Target, a Bacteroidota transporter (possibly just one domain): MVSNDPLHGKTLEMILTQLVDHYGWPELGNRIRINCFISNPSIKSSLTFLRKTPWARQKVETLYVRMLKNRG

Starting nanobody: DVQLQASGGGSVQAGGSLRLSCVASQNNFGEQAMGWYRQVPGSQRERVALIGSSFTDYAGSVEGRFTISRDNAKNSIYLQMNNLKPEDSAVYYCRALYPYSYWGQGTQVTVSS

Folding the sequences together gives this model.
């Protein structure tokens, strides 16, 4: 996949893990309202869902890019 | 209710090495990302390293000197710290990225010049 610069070289696992480290699961679930972030969330189960669900993956990637801009 | 036990801290001269260990009590260890963090008094805790199932990531200040690793059979992560500098002195903490992310107990690292 040829990516835009912010996501180049980033796996979905890296993206999700950094979002969880930054926001925590509760706040992540508030910002992206999907069940795998709200009910018994884990990295593994969330990755499974996101890999099958393009609209959710896009929201996660968009939030990640926003997070990077805010961190500088 | 994850219990995390960080150990391996101590005093070392600049240029020296230490290896930190963190043991988790839960059996779903391999499903979660884990990390090492450090804090000096009066500062915010900073992320040092993260490990997931398919990646590692390091703070720029430690890249090339520190190595995070994982042993799922022992429910453990490690931080190998080489070429230590005085600015690496801090209390080091480990953390699992569960819904109930608890800070492990800290271990003091002191590097003298």
């Amino acid at each position: 996949m040829v990516s835009n610069d912010p996501l180049h070289g980033k796996t979905l696992e890296m993206i999700l893990t950094q979002l969880v480290d930054h926001y925590g699961w509760p706040e992540l679930g508030n910002r992206i309202r999907i069940n795998c972030f709200i009910s018994n969330p884990s990295i593994k189960s969330s990755l499974t869902f996101l890999r099958k669900t393009p609209w959710a993956r896009q929201k996660v990637e968009t939030l990640y890019v926003r997070m990077l801009k805010n961190r500088g | 209710d994850v219990q995390l036990q960080a150990s391996g801290g101590g005093s070392v001269q600049a240029g020296g090495s230490l290896r930190l260990s963190c043991v988790a009590s839960q059996n779903n260890f391999g499903e979660q990302a884990m990390g090492w963090y450090r804090q000096v008094p009066g500062s915010q805790r900073e992320r040092v390293a993260l490990i997931g199932s398919s990646f590692t990531d390091y703070a720029g200040s430690v890249e090339g000197r520190f190595t995070i690793s994982r042993d799922n059979a022992k429910n453990s992560i490690y931080l190998q710290m080489n070429n230590l500098k005085p600015e690496d002195s801090a209390v080091y903490y480990c953390r699992a990225l569960y819904p109930y992310s608890y800070w492990g107990q800290g271990t003091q690292v002191t590097v003298s010049s």

The site centred on a helical stretch of the target carrying Glu13, Met14, Thr17, Gln18, Val20 and Asp21, with Thr11, Trp25 and Asn40 through Lys44 around it. Numbering is sequential along each chain, with no antibody scheme applied. The structures, and whether each mutation helped, hurt or preserved binding, were computed rather than measured.

## Step 1: S54D

Ser54 in CDR2 hydrogen-bonded to target Glu13. When S54D went in, predicted affinity held, and the parent stayed. Asp54 kept a backbone bond to Glu13 and gained a hydrogen bond to target Thr11, perhaps offset by repulsion between the two acids.

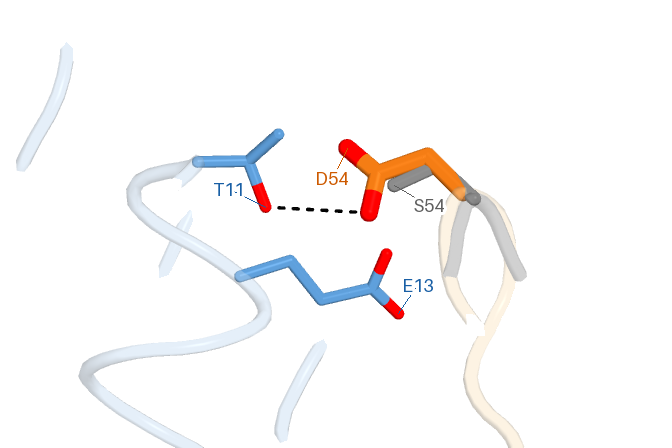
S54D beside target Thr11 and Glu13, with the old side chain gray, the new one orange and target residues blue. In every panel, a dashed line is a polar contact in that particular model; a bond that most other predictions lack is treated as absent in the text.

## Step 2: A33S, F55I, D57Y

Binder Ala33 rested on target Thr17, Phe55 covered Glu13, Met14 and Thr17, and Asp57 grazed Gln18. These mutations rendered the binder less potent in the prediction and were dropped. No reliable pose emerged to show why.

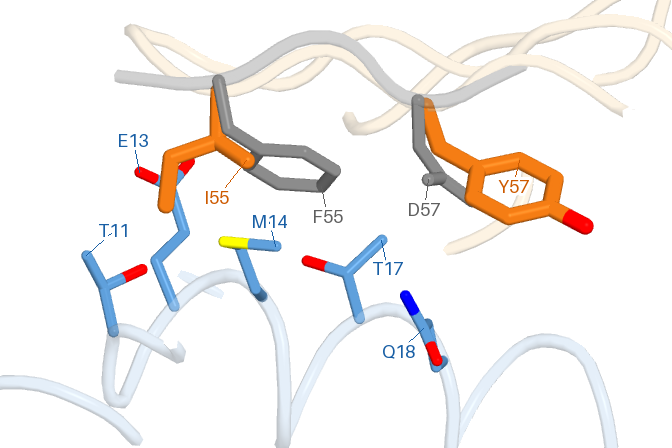
F55I and D57Y laid onto the parent's pose, near target Glu13, Met14, Thr17 and Gln18.

## Step 3: G52S, F55Y, R95Y, L97R

Near Phe55, binder Gly52 brushed target Glu13. In CDR3, Arg95 formed a salt bridge with target Asp21, while Leu97 lay against it and made a backbone hydrogen bond to target Trp25. The variant's computed affinity trailed that of the parent, which was kept. Its placement was uncertain, though losing the salt bridge may have contributed.

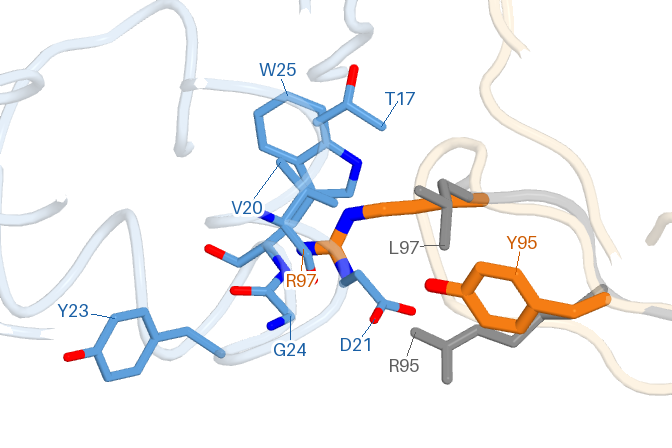
L97R and R95Y laid onto the parent's pose, near target Val20, Asp21 and Trp25.

## Step 4: S53R, F55A, R95A, L97P

Binder Ser53 hydrogen-bonded to target Glu13, Phe55 lay across the helix, and Arg95 and Leu97 engaged target Asp21. Had this set been adopted, the target would have been held more weakly, by prediction. The pose was unresolved, and any of these disrupted contacts could have mattered.

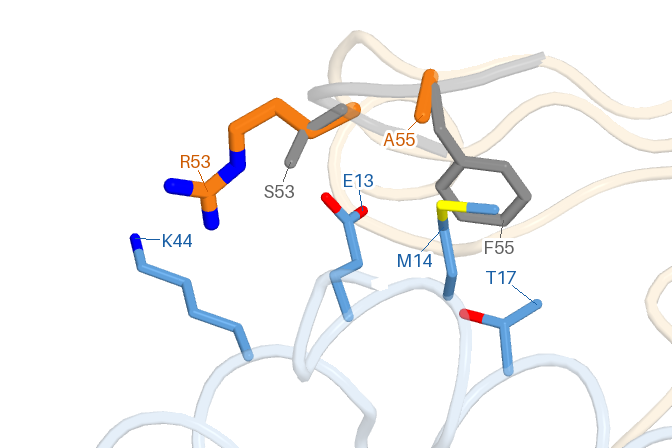
F55A and S53R laid onto the parent's pose, near target Glu13, Met14, Thr17 and Lys44.

## Step 5: L50A, G52Y, P99M

Binder Leu50 skimmed target Thr17 and Gln18, Gly52 brushed Glu13, and Pro99 sat against Trp25 and Pro41. Under these mutations the modelled interface became weaker, so they were discarded. Crowding by the new tyrosine was possible, but there was no dependable pose to check.

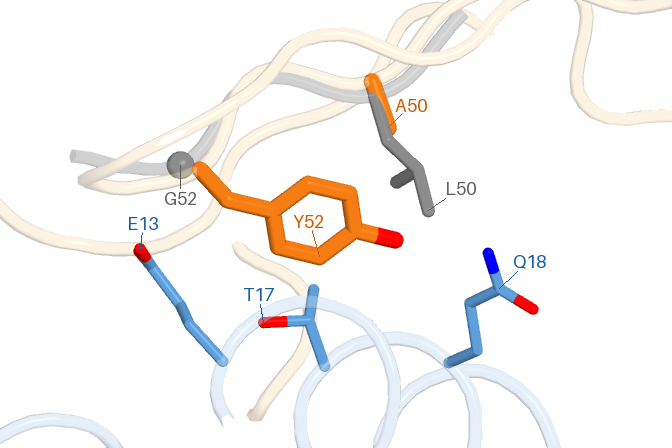
G52Y and L50A laid onto the parent's pose, near target Glu13, Thr17 and Gln18.

## Step 6: E31I, Q32D, F55D, R95H

Binder Glu31 leaned on target Lys44, Gln32 had no steady partner, Phe55 covered the helix and Arg95 paired with target Asp21. When these mutations went in, predicted affinity fell, and the parent stayed. The pose was uncertain, though an acid replacing a ring beside target Glu13 was a plausible liability.

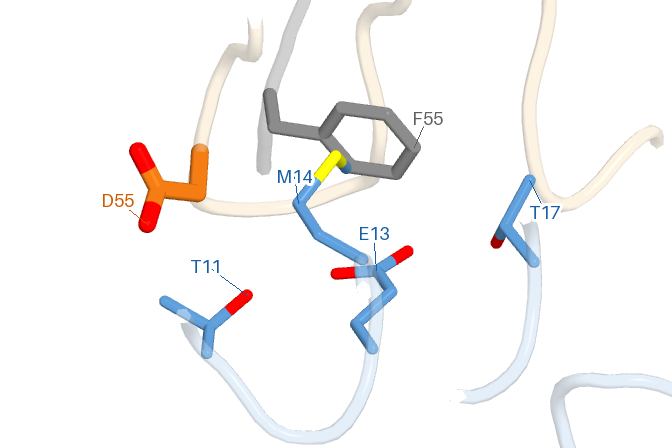
F55D beside target Thr11, Glu13, Met14 and Thr17.

## Step 7: A33T, R95V, P99K

Binder Ala33 touched target Thr17, Arg95 bridged to Asp21, and Pro99 met Trp25 and Pro41. The mutations left a binder predicted to be less potent, and were dropped. With no trustworthy pose, the loss could not be traced to any one of them.

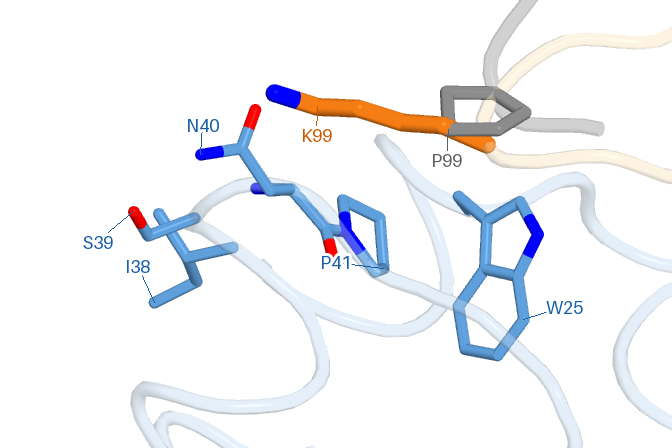
P99K laid onto the parent's pose, near target Trp25, Asn40 and Pro41.

## Step 8: G52N

Binder Gly52 made only glancing contact with target Glu13. The computed affinity conferred by G52N trailed the parent's, so glycine stayed. The variant could not be placed reliably, but this isolated loss suggested that the loop needed glycine's small size or backbone freedom.

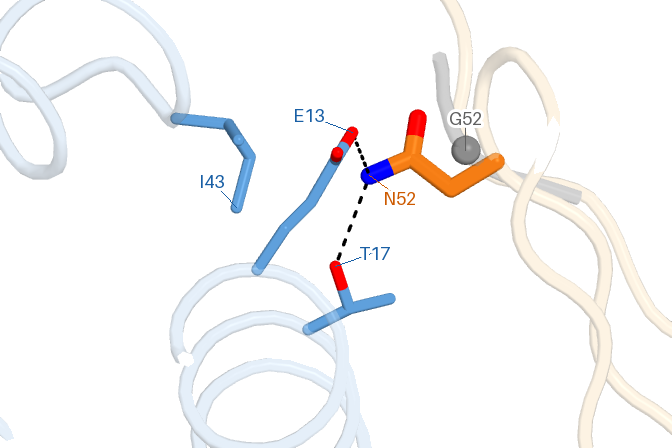
G52N beside target Glu13, Thr17 and Ile43.

## Step 9: D57I

Binder Asp57 only just reached target Gln18. With D57I adopted, the target was expected to be held far more tightly, and this became the parent. Ile57 settled against Gln18, binder Leu50 closed onto target Thr17, and Arg95 gained a hydrogen bond to the backbone of target Asp21. Trading a negative charge near an acidic helix for a nonpolar packing surface probably explained the gain.

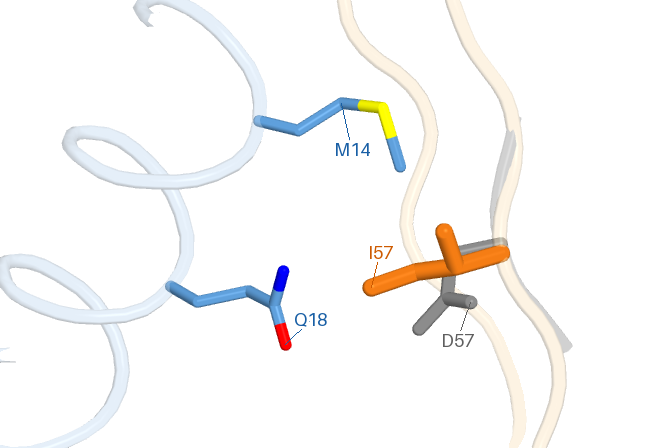
D57I beside target Met14 and Gln18.

## Step 10: N28I, A33P, T56I, L97F

Binder Asn28 and Thr56 had no steady contacts, and Ala33 now only grazed target Thr17. Leu97 lay on target Val20 and Asp21, with its backbone bond to Trp25. Under these mutations the modelled interface became stronger, and all were carried forward.

Pro33 fitted against target Thr17 and Ile43, and Phe97 spanned Thr17, Val20 and Asp21 without the Trp25 bond. Binder Ser54 also reached target Thr11. In exchange, Leu50's packing on Thr17, Pro99's on Trp25 and Arg95's bond to the Asp21 backbone were lost. Since Ile28 and Ile56 made no steady contact, better coverage of the helix by Pro33 and Phe97 seemed the likeliest cause, though neither was tested alone.

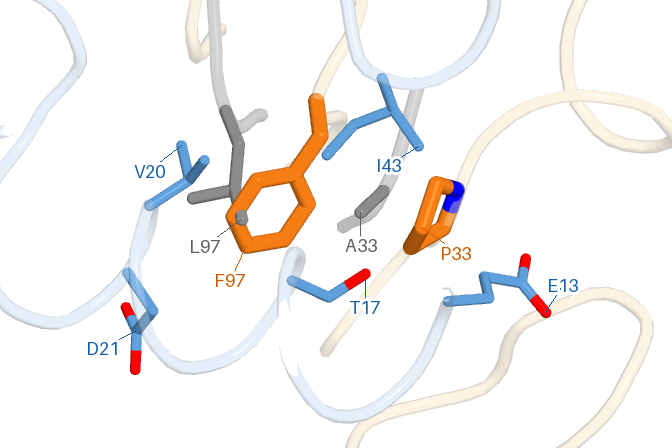
L97F and A33P beside target Thr17, Val20, Asp21 and Ile43.

## Step 11: S54D, P99R, Y100G

Binder Ser54 hydrogen-bonded to target Thr11 and Glu13, Pro99 made a backbone bond to Trp25, and Tyr100 skimmed Trp25 and Pro41. When these mutations went in, predicted affinity rose, giving a new parent.

Asp54 kept the Thr11 bond and the backbone bond to Glu13 despite the neighbouring like charge. Arg99 preserved the Trp25 bond, Gly100 hardly touched the target, and binder Pro33 gained contact with Glu13. These contacts did not clearly explain the gain, and S54D alone had been neutral in the starting design.

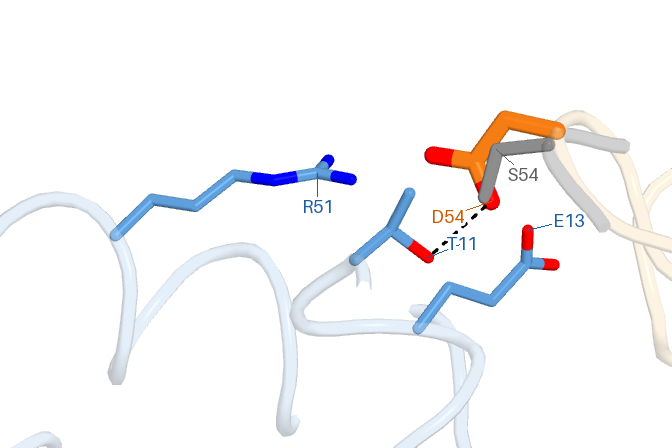
S54D beside target Thr11, Glu13 and Arg51.

## Step 12: R99W

Binder Arg99 made a backbone hydrogen bond to target Trp25. R99W rendered the binder less potent in the prediction and was dropped. Trp99 lay against target Asn40 instead, and binder Pro33 lost its packing on Glu13, suggesting that the bulky ring shifted how the nanobody sat.

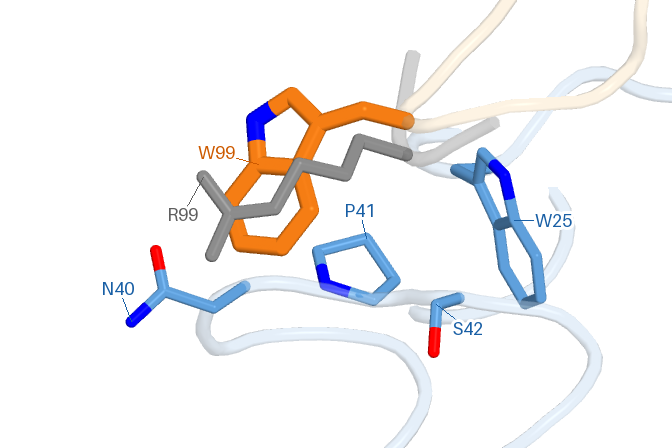
R99W beside target Trp25, Asn40, Pro41 and Ser42.

## Step 13: E31W, L50N, D54N, G100W

Binder Glu31 formed a salt bridge with target Lys44, and Asp54 bonded to Thr11 and Glu13. Leu50 and Gly100 lightly touched target Thr17 and Trp25, respectively. The variant's computed affinity trailed far behind that of the parent, which was kept.

Trp31 lay on target Ile43 and Lys44 with no salt bridge, while Asn50 and Trp100 made only marginal contact. Asn54 kept its bonds and shed the repulsion. The lost charge pair or the polar residue at binder position 50 may have been responsible.

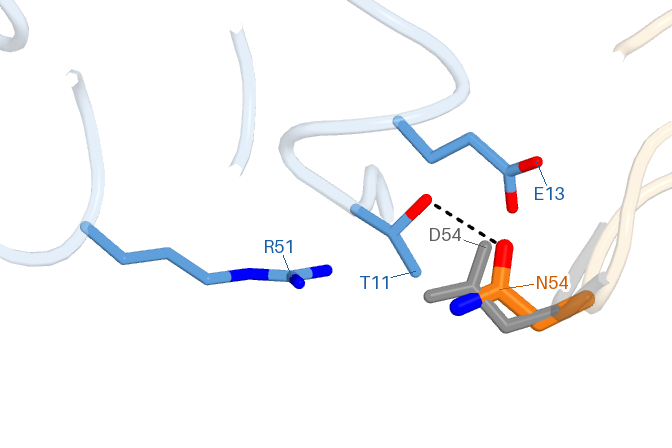
D54N beside target Thr11, Glu13 and Arg51.

## Step 14: F55Y

Binder Phe55 covered target Glu13, Met14 and Thr17. Had F55Y been adopted, the predicted hold on the target would have been far weaker. Tyr55 hydrogen-bonded to Thr17 instead of packing against it, binder Glu31 lost its bridge to target Lys44, and Asp54 lost target Thr11. Accommodating the hydroxyl probably displaced the binder from a snug fit.

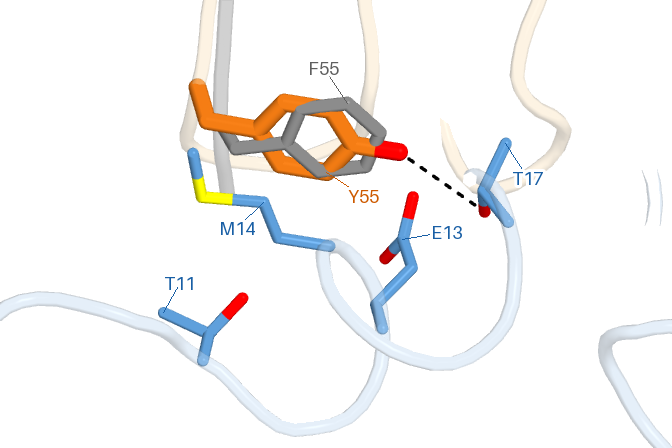
F55Y beside target Thr11, Glu13, Met14 and Thr17.

## Step 15: L50V, G52N, D54R, R99K

Binder Leu50 and Gly52 brushed target Thr17 and Glu13, respectively. Asp54 bonded to target Thr11 and Glu13, and Arg99 to Trp25. Under these mutations the modelled interface became far weaker, and the parent stayed. No reliable pose emerged. G52N was a suspect, having hurt on its own, but the others could have added to the loss.

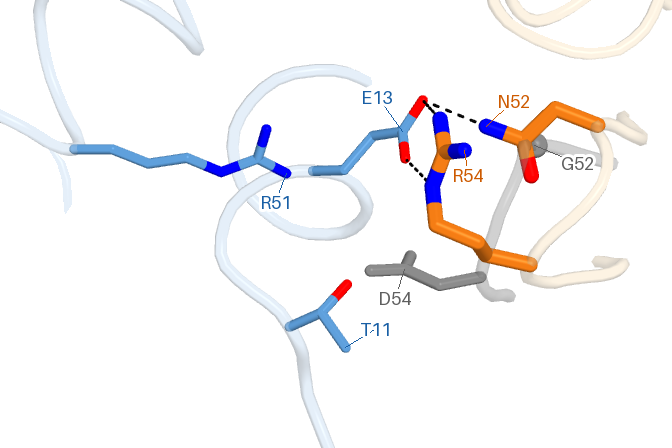
D54R and G52N beside target Thr11, Glu13 and Arg51.

## Step 16: R95K

Binder Arg95 formed a salt bridge with target Asp21. When R95K went in, predicted affinity was about unchanged, and arginine was kept. Lys95 made the same bridge, although binder Pro33 lost its packing on target Glu13. The positive charge apparently mattered more than which residue supplied it.

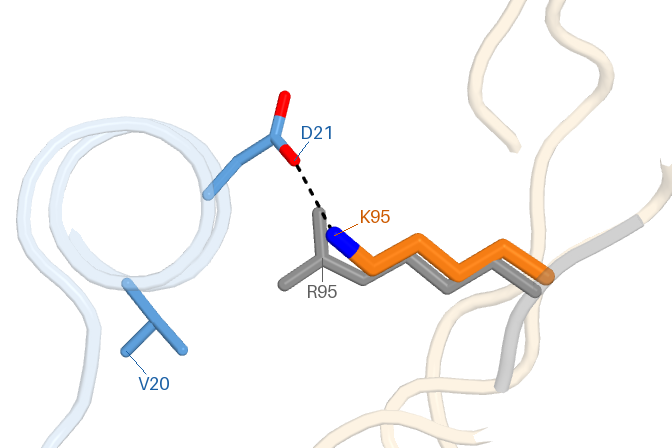
R95K beside target Val20 and Asp21.

## The resulting design

The best design came from step 11 and carried N28I, A33P, S54D, T56I, D57I, L97F, P99R and Y100G. It was predicted to bind far better than the start, with moderate confidence in the modelled interface.

Final nanobody: DVQLQASGGGSVQAGGSLRLSCVASQNIFGEQPMGWYRQVPGSQRERVALIGSDFIIYAGSVEGRFTISRDNAKNSIYLQMNNLKPEDSAVYYCRAFYRGSYWGQGTQVTVSS

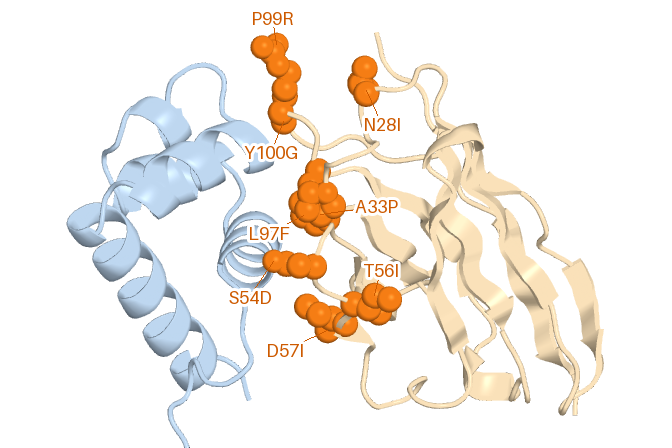
The final complex, with the target pale blue, the binder pale orange and side chains that differ from the start as orange spheres.

The predictions favored nonpolar cover along the target helix: binder Phe55 over Glu13, Met14 and Thr17, Ile57 on Met14 and Gln18, Pro33 between Thr17 and Ile43, and Phe97 across Thr17, Val20 and Asp21. Single mutations gave the clearest support to Phe55 and Ile57.

Around that patch, they favored complementary polar partners. Target Asp21 took a positive residue at binder position 95, either Arg or Lys, alongside the unvaried framework residues Tyr37 and Arg47. Binder Glu31 paired with target Lys44, small polar residues at 53 and 54 bonded to target Glu13 and Thr11, and position 99 kept a backbone bond to target Trp25.

In the binder, the predictions argued against aspartate at 57, asparagine in place of Gly52, tryptophan at 99 and even an added hydroxyl on Phe55. Every variant that removed the charge at 31 or 95 also fared worse, though always alongside other mutations.